Designing a minibinder against acylphosphatase from Candidatus Roizmanbacteria

Target sequence: MLTRAHLYVIGDVIKVGFRAWARIQIHAYNLTGWIRNVYHKPEIFGPHGGVEMVLQGKEQDIQGAIEAIRQGSPFSRIDDIEIKHEDPTETFQEFTVLKSESFNHRG

Starting binder sequence: QNLPRFGLEIERKPAPPNLSQNPKMYRKGGPRPVELVMPDKEGYATIPRFSVALDFTEEEKKKMEKIVDSSSLSPKLKEQVKEFLDDFVN

Here is the predicted structure of the unmutated complex.
């Protein structure tokens, strides 16, 4: 059965290779969705931003991926992972890294 | 000044029977080392090992991408290394 989890990864997870590392964890499972940096929601992530993810697939694969993500990497510090279980109202063809628009114009 | 700001080394060795393909990111002091693991044919694993400075720049990323492109890594491993390089800058 197709299921959906929306993850908010809180901690020191930006510019530390986290998204690329996470994508490899997720490629080990049959999951689709996306991952992005978020800088503009301090009520969720605090003042330094965090990582937002959506995972879709079998519940067992999502749970395995979350446990792998929770272990983290030594370059990052994960303070919390908030998980929202949602109904899958869309499908994805792959797992995509989304760009942050707030840093597109840097000299 | 003794440590380079970035670099790439490649190891290829016999793969153990239960080889994990999870990247390993070990803290050994100094730059941020990343070790990827990819089984290849004939029972071997290719292990690119790279590191980047904490303040890794876009200019340094472009230089390292040329090193990666010139390496003996498979196209899949080259792509994975480049994804890490981008995430250390962005």
């Amino acid at each position: 059965m197709l299921t959906r989890a929306h993850l908010y990864v809180i901690g020191d997870v930006i510019k530390v290779g986290f998204r690329a590392w996470a994508r490899i964890q997720i490629h080990a499972y049959n999951l689709t969705g996306w991952i992005r940096n978020v800088y503009h929601k301090p009520e969720i992530f605090g003042p330094h931003g965090g990582v937002e993810m959506v995972l879709q697939g079998k519940e067992q694969d999502i749970q395995g991926a979350i446990e792998a993500i929770r272990q983290g990497s030594p370059f990052s510090r994960i303070d919390d992972i908030e998980i929202k279980h949602e109904d899958p109202t869309e499908t994805f063809q792959e797992f995509t890294v989304l760009k942050s628009e707030s840093f597109n114009h840097r000299g | 000044q003794n440590l380079p700001r970035f670099g790439l080394e490649i190891e290829r060795k016999p793969a153990p029977p239960n080889l994990s393909q999870n990247p390993k990111m070990y803290r050994k002091g100094g730059p941020r080392p990343v070790e990827l693991v990819m089984p290849d044919k004939e029972g071997y694993a290719t292990i690119p090992r790279f590191s980047v400075a904490l303040d890794f720049t876009e200019e340094e990323k472009k230089k390292m991408e040329k090193i990666v492109d010139s390496s003996s890594l498979s196209p899949k491993l080259k792509e994975q290394v480049k994804e890490f390089l981008d995430d250390f800058v962005n």

Every structure and outcome below is a computer prediction, and none has been checked by experiment.

1. The first design changes the binder's M to K at position 25 and Y to H at position 26, both in strand 2, and R to V at position 32 in strand 3. In silico, affinity falls far below that of the starting binder, which is the running best. Originally, M25 rests against the target's S73, P74 and F75, R32 lies on F75, and Y26 grazes it. The variant has no reliable bound pose. Putting a charge beside the nonpolar proline and phenylalanine rings could be costly, as could shortening R32, but the effects cannot be separated.

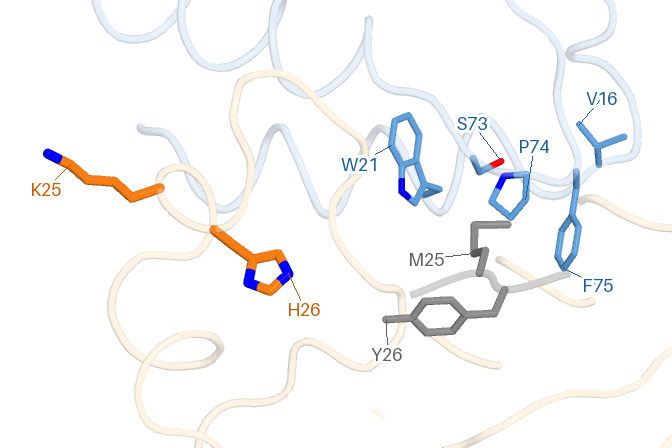
M to K at position 25 and Y to H at position 26, overlaid on the earlier pose near the target's S73, P74 and F75, with old side chains gray, new ones orange and target residues blue. Throughout, dashed lines are the polar contacts of just the one model drawn; the description keeps to bonds found in a majority of the models.

2. What F to N at position 84, in helix 2, produces is much weaker predicted binding. The binder's F84 sits against A20, W21 and I24, a hydrophobic patch on a target helix. With asparagine there, the model cannot place the binder confidently. A small polar amide is probably a poor cover for that greasy surface.

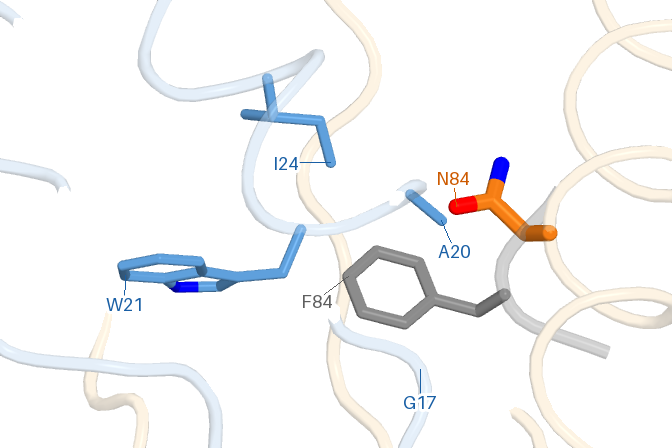
F to N at position 84, with the target's A20, W21 and I24.

3. As for I to A at position 47, in strand 4, the binder is predicted to bind about as well as before. Neither side chain keeps up any contact with the target, so trimming this one removes nothing directly from the interface. I47 stays.

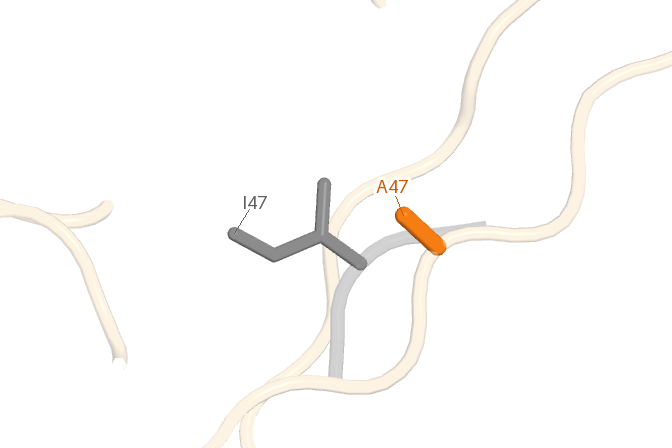
I to A at position 47, with no target residue near enough to show.

4. Bearing P to D at position 23, in a loop, the binder is expected to bind the target less strongly. The proline nestles against the target's W21 and I24, whereas aspartate makes no lasting contact. The binder's M25 also loses its hold on target F75. Proline offers a nonpolar ring and a restrained backbone, and giving up both for a charge may loosen this whole stretch.

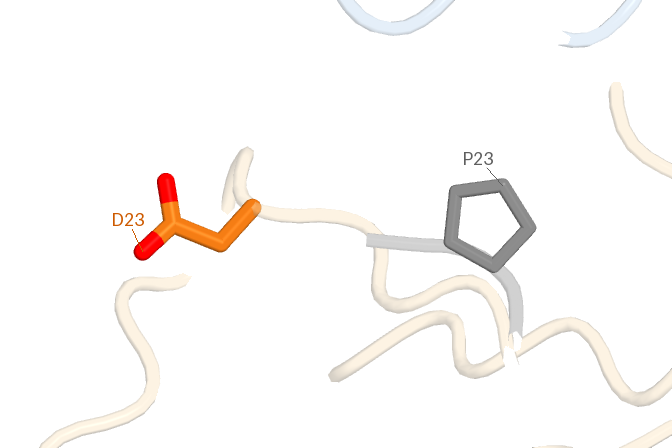
P to D at position 23, with the old binder overlaid on the new pose and no target residue within drawing range.

5. With Q to P at position 21, also in a loop, computed affinity is on par with the running best. The glutamine only brushes the target's I24, and proline has no persistent contact. That glancing touch seems to be worth little, and the mutation is not kept.

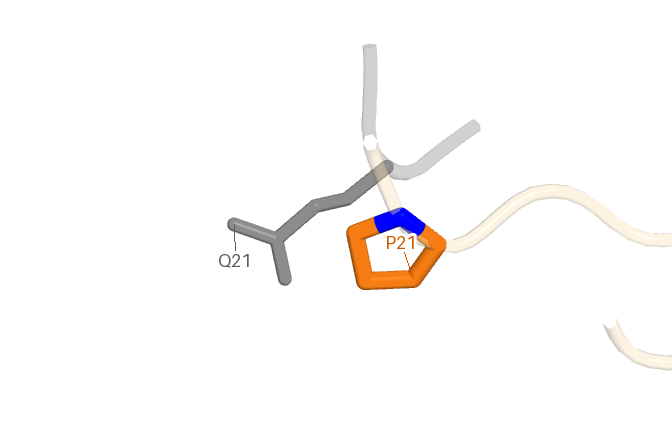
Q to P at position 21, with no target residue close by.

6. Next come Q to R at position 21 in the loop, plus D to Y at position 87 and F to Y at position 88 in helix 2. Together they produce far weaker modelled binding. The binder's D87 normally lies against the target's G17 and R19, forms a salt bridge with R19, and hydrogen bonds to the backbone of R19 and A20. Its neighbour F88 covers target V16, G17 and F75. No trustworthy pose emerges for the variant. Tyrosine cannot replace the carboxylate's charge, and at 88 it adds a hydroxyl to a largely nonpolar contact. These look likelier culprits than the peripheral position 21, though no mutation is tested alone.

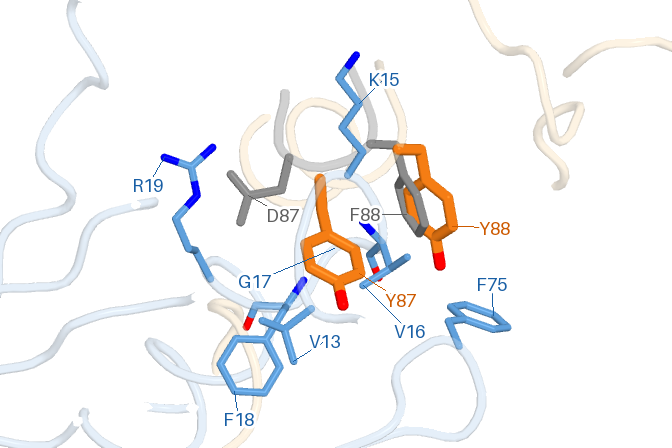
D to Y at position 87 and F to Y at position 88, overlaid on the earlier pose near the target's V16, G17, R19 and F75.

7. With F to H at position 84, the binder ends up binding far worse in the prediction. The phenylalanine's fit against the target's A20, W21 and I24 gives way to an uncertain pose. Histidine keeps a flat aromatic ring but is smaller and more polar, which suggests that a ring alone does not satisfy this patch.

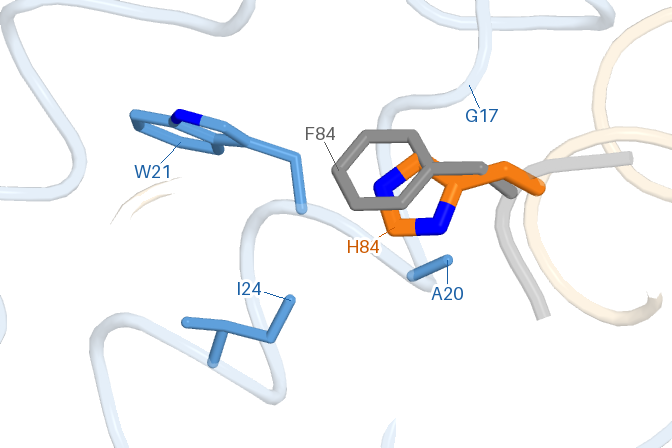
F to H at position 84, beside the target's A20, W21 and I24.

8. Carrying V to A at position 34, in strand 3, the binder is predicted to bind much less strongly. Valine makes only marginal contact with the target's F75, yet the alanine variant has no dependable pose. So small a contact hardly explains the loss. Valine suits strands well and may be supporting the binder's own structure here.

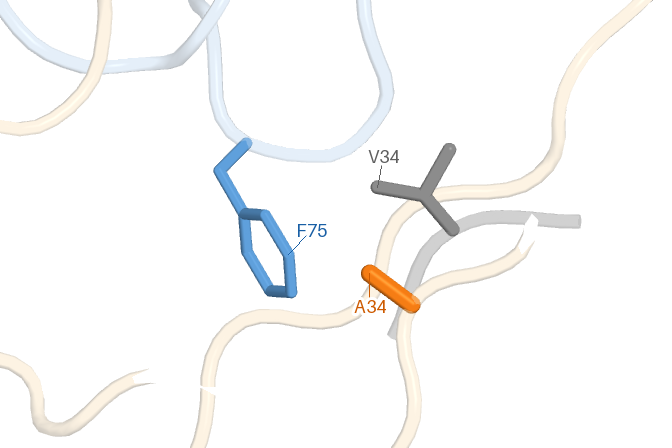
V to A at position 34, near the target's F75.

9. For F to E at position 84, computed affinity declines sharply relative to the running best. Once again, the packing on the target's A20, W21 and I24 is replaced by a pose too uncertain to interpret. A carboxylate is expensive to pull out of water, and these nonpolar side chains presumably offer little in return.

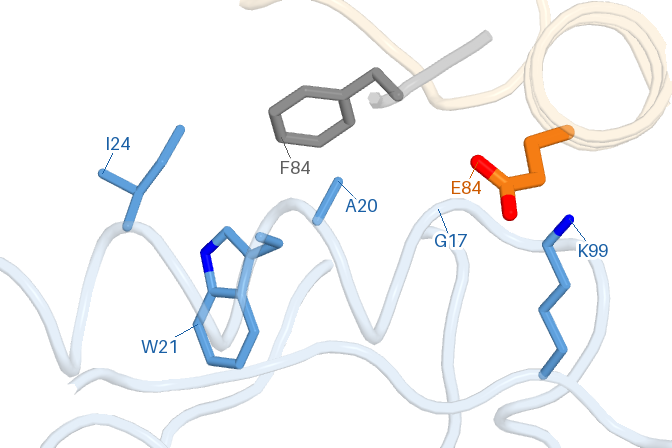
F to E at position 84, overlaid on the earlier pose with the target's A20, W21, I24 and K99.

10. This design combines V to L at position 34 and L to E at position 36, both in strand 3, with F to I at position 84. The result is much weaker predicted binding. Beforehand, V34 skims the target's F75, L36 skims I24, and F84 covers the helical patch; afterwards, there is no convincing placement. Isoleucine is hydrophobic but lacks a broad flat face, and either strand mutation could disturb the fold. The design therefore cannot tell us whether isoleucine alone would be tolerated.

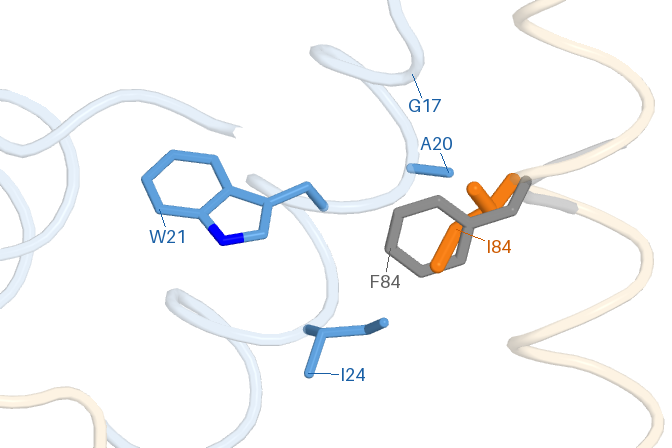
F to I at position 84, with the target's A20, W21 and I24.

11. As for P to K at position 31 in strand 3, together with E to P at position 42 and T to N at position 57 in loops, the binder ends up binding better in the model. None of these positions holds a steady contact with the target, before or after. The gains appear elsewhere: the binder's R27 settles onto target F75, and its N90 forms a backbone-to-backbone hydrogen bond with target K15. A small shift in the binder's shape could be responsible, but no single mutation can be credited. All three are carried into the new running best.

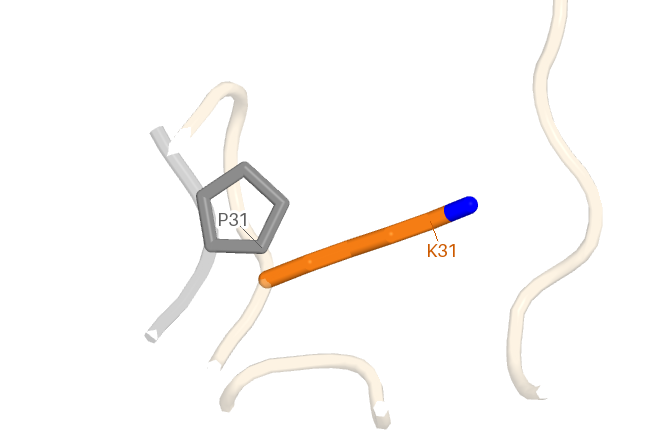
P to K at position 31, with no target residue near enough to appear.

12. Bearing Q to G at position 21 in the loop, V to L at position 34 in strand 3 and K to A at position 63 in helix 1, the binder is expected to bind far less strongly. In the running best, Q21 and V34 lightly touch the target's I24 and F75, respectively, and K63 has no regular contact. The variant cannot be placed with confidence. Every design that replaces V34 has fared badly, so its branched shape may matter, although glycine could also make the loop too flexible.

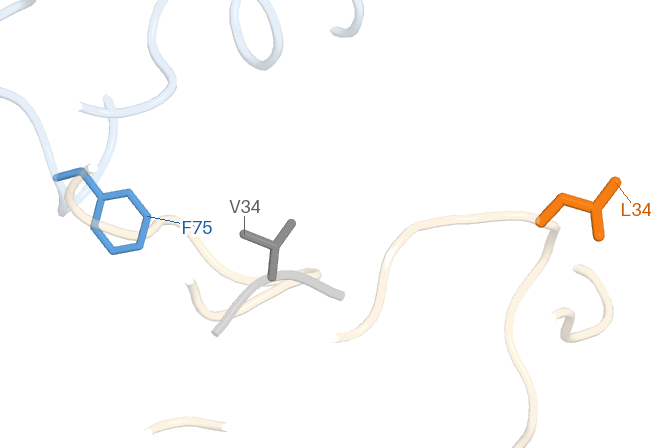
V to L at position 34, overlaid on the earlier pose near the target's F75.

13. With P to I at position 33, in strand 3, affinity in silico improves over the running best. Both residues only graze the target's F75. Elsewhere, the backbone of binder N22 gains a hydrogen bond to target Q25, while binder E83 stops packing against target R23. Isoleucine favors strands and restores the backbone NH that proline lacks, so the benefit may come from a more regular strand. This design becomes the running best.

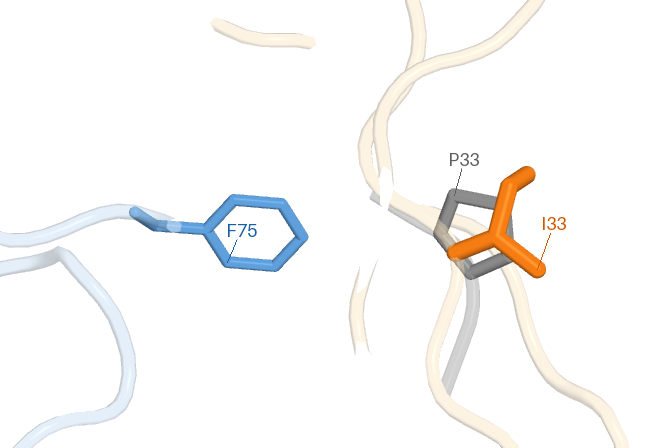
P to I at position 33, next to the target's F75.

14. What I to A at position 47 produces on this newer background is far weaker predicted binding. The position still makes no sustained contact with the target. However, the binder loses the N22 hydrogen bond to target Q25, along with the packing of M25 on target W21 and of R27 on target F75. These contacts are absent from the starting binder, where the same mutation is neutral. I47 may help hold the arrangement that allows them, so a mutation's tolerance needs rechecking as a design changes.

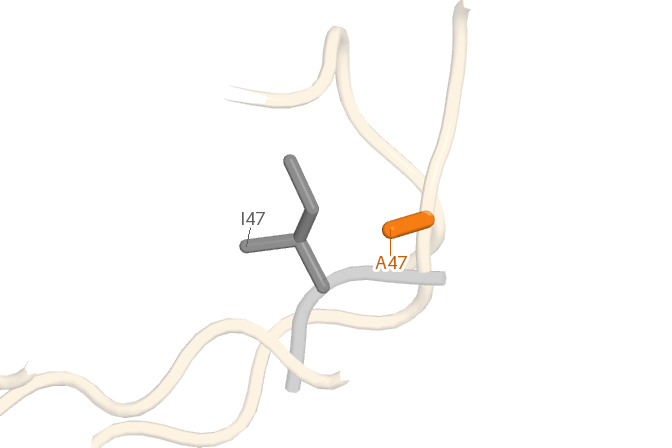
I to A at position 47, with the old binder overlaid on the new pose and no target residue in range.

15. With N to F at position 90, the binder's last residue, modelled binding ends up much worse. In the running best, the backbone of N90 hydrogen bonds to the target's N37. Phenylalanine loses that bond and merely brushes target K15. Since the bond comes from the backbone, the effect is probably indirect, with the bulky ring repositioning the chain end and finding little to pack against.

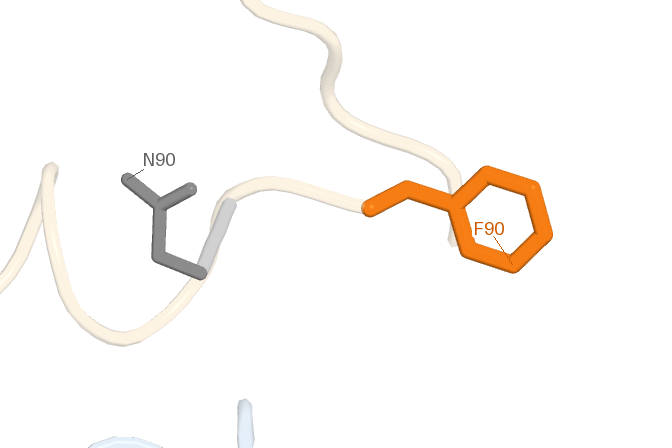
N to F at position 90, with the old binder overlaid on the new pose and no target residue close enough to draw.

16. Bearing K to A at position 63 alone, the binder is predicted to bind with about unchanged strength. Neither residue engages the target steadily, and alanine is comfortable in a helix. This points toward positions 21 and 34 as the source of the loss in design 12, although the background now differs. K63 stays.

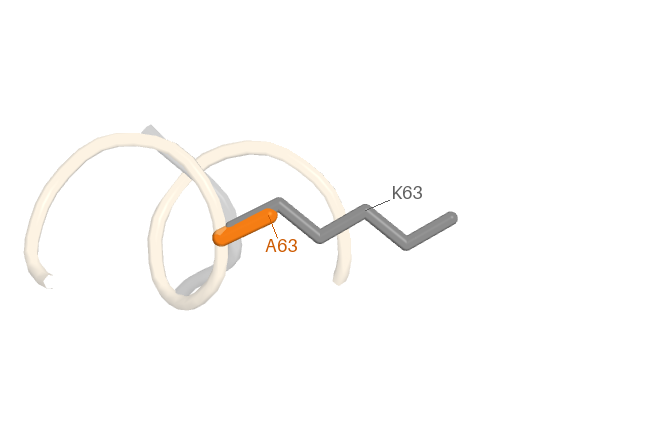
K to A at position 63, with no target residue nearby.

The best overall is design 13, predicted to bind far better than the start. It carries P to K at position 31, P to I at position 33, E to P at position 42 and T to N at position 57.

Final binder sequence: QNLPRFGLEIERKPAPPNLSQNPKMYRKGGKRIVELVMPDKPGYATIPRFSVALDFNEEEKKKMEKIVDSSSLSPKLKEQVKEFLDDFVN

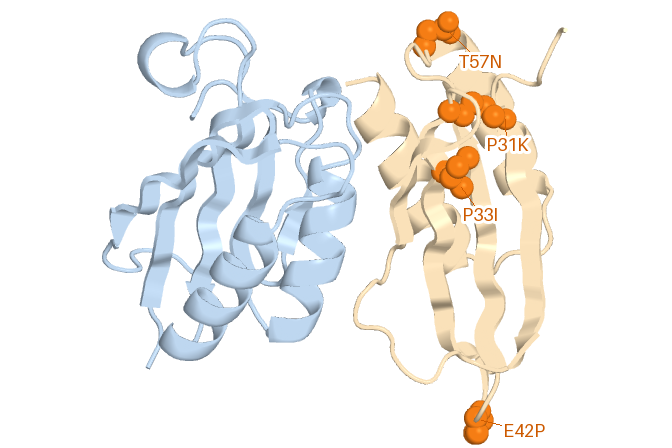
The whole final complex, with the target pale blue, the binder pale orange and the side chains that differ from the start as orange spheres.

The predictions favor nonpolar cover for two patches on this target. The helical patch of A20, W21 and I24 takes the binder's F84, with P23 alongside. The loop around P74 and F75 takes M25, which also reaches W21, while R27, R32 and F88 gather on F75. F88 covers the target's V16 and G17 as well.

Next to these patches, the modelled interface pairs acidic side chains with the target's arginines. The binder's D86 and D87 form salt bridges with R19, and E83 forms one with R23. D87 also hydrogen bonds to the target backbone, though its contribution is never isolated. At the edges, the backbones of binder N22 and N90 bond to target Q25 and N37.

Behind the contacts, the predictions favor branched hydrophobic residues in the binder's strands: I33, V34 and, in the improved design, I47. The mutations that help all lie where direct contact is slight or absent, so they probably work by positioning other residues. The changes to avoid are polar or charged replacements for F84, aspartate at 23, phenylalanine at 90, and shrinking the supporting side chains at 34 and 47.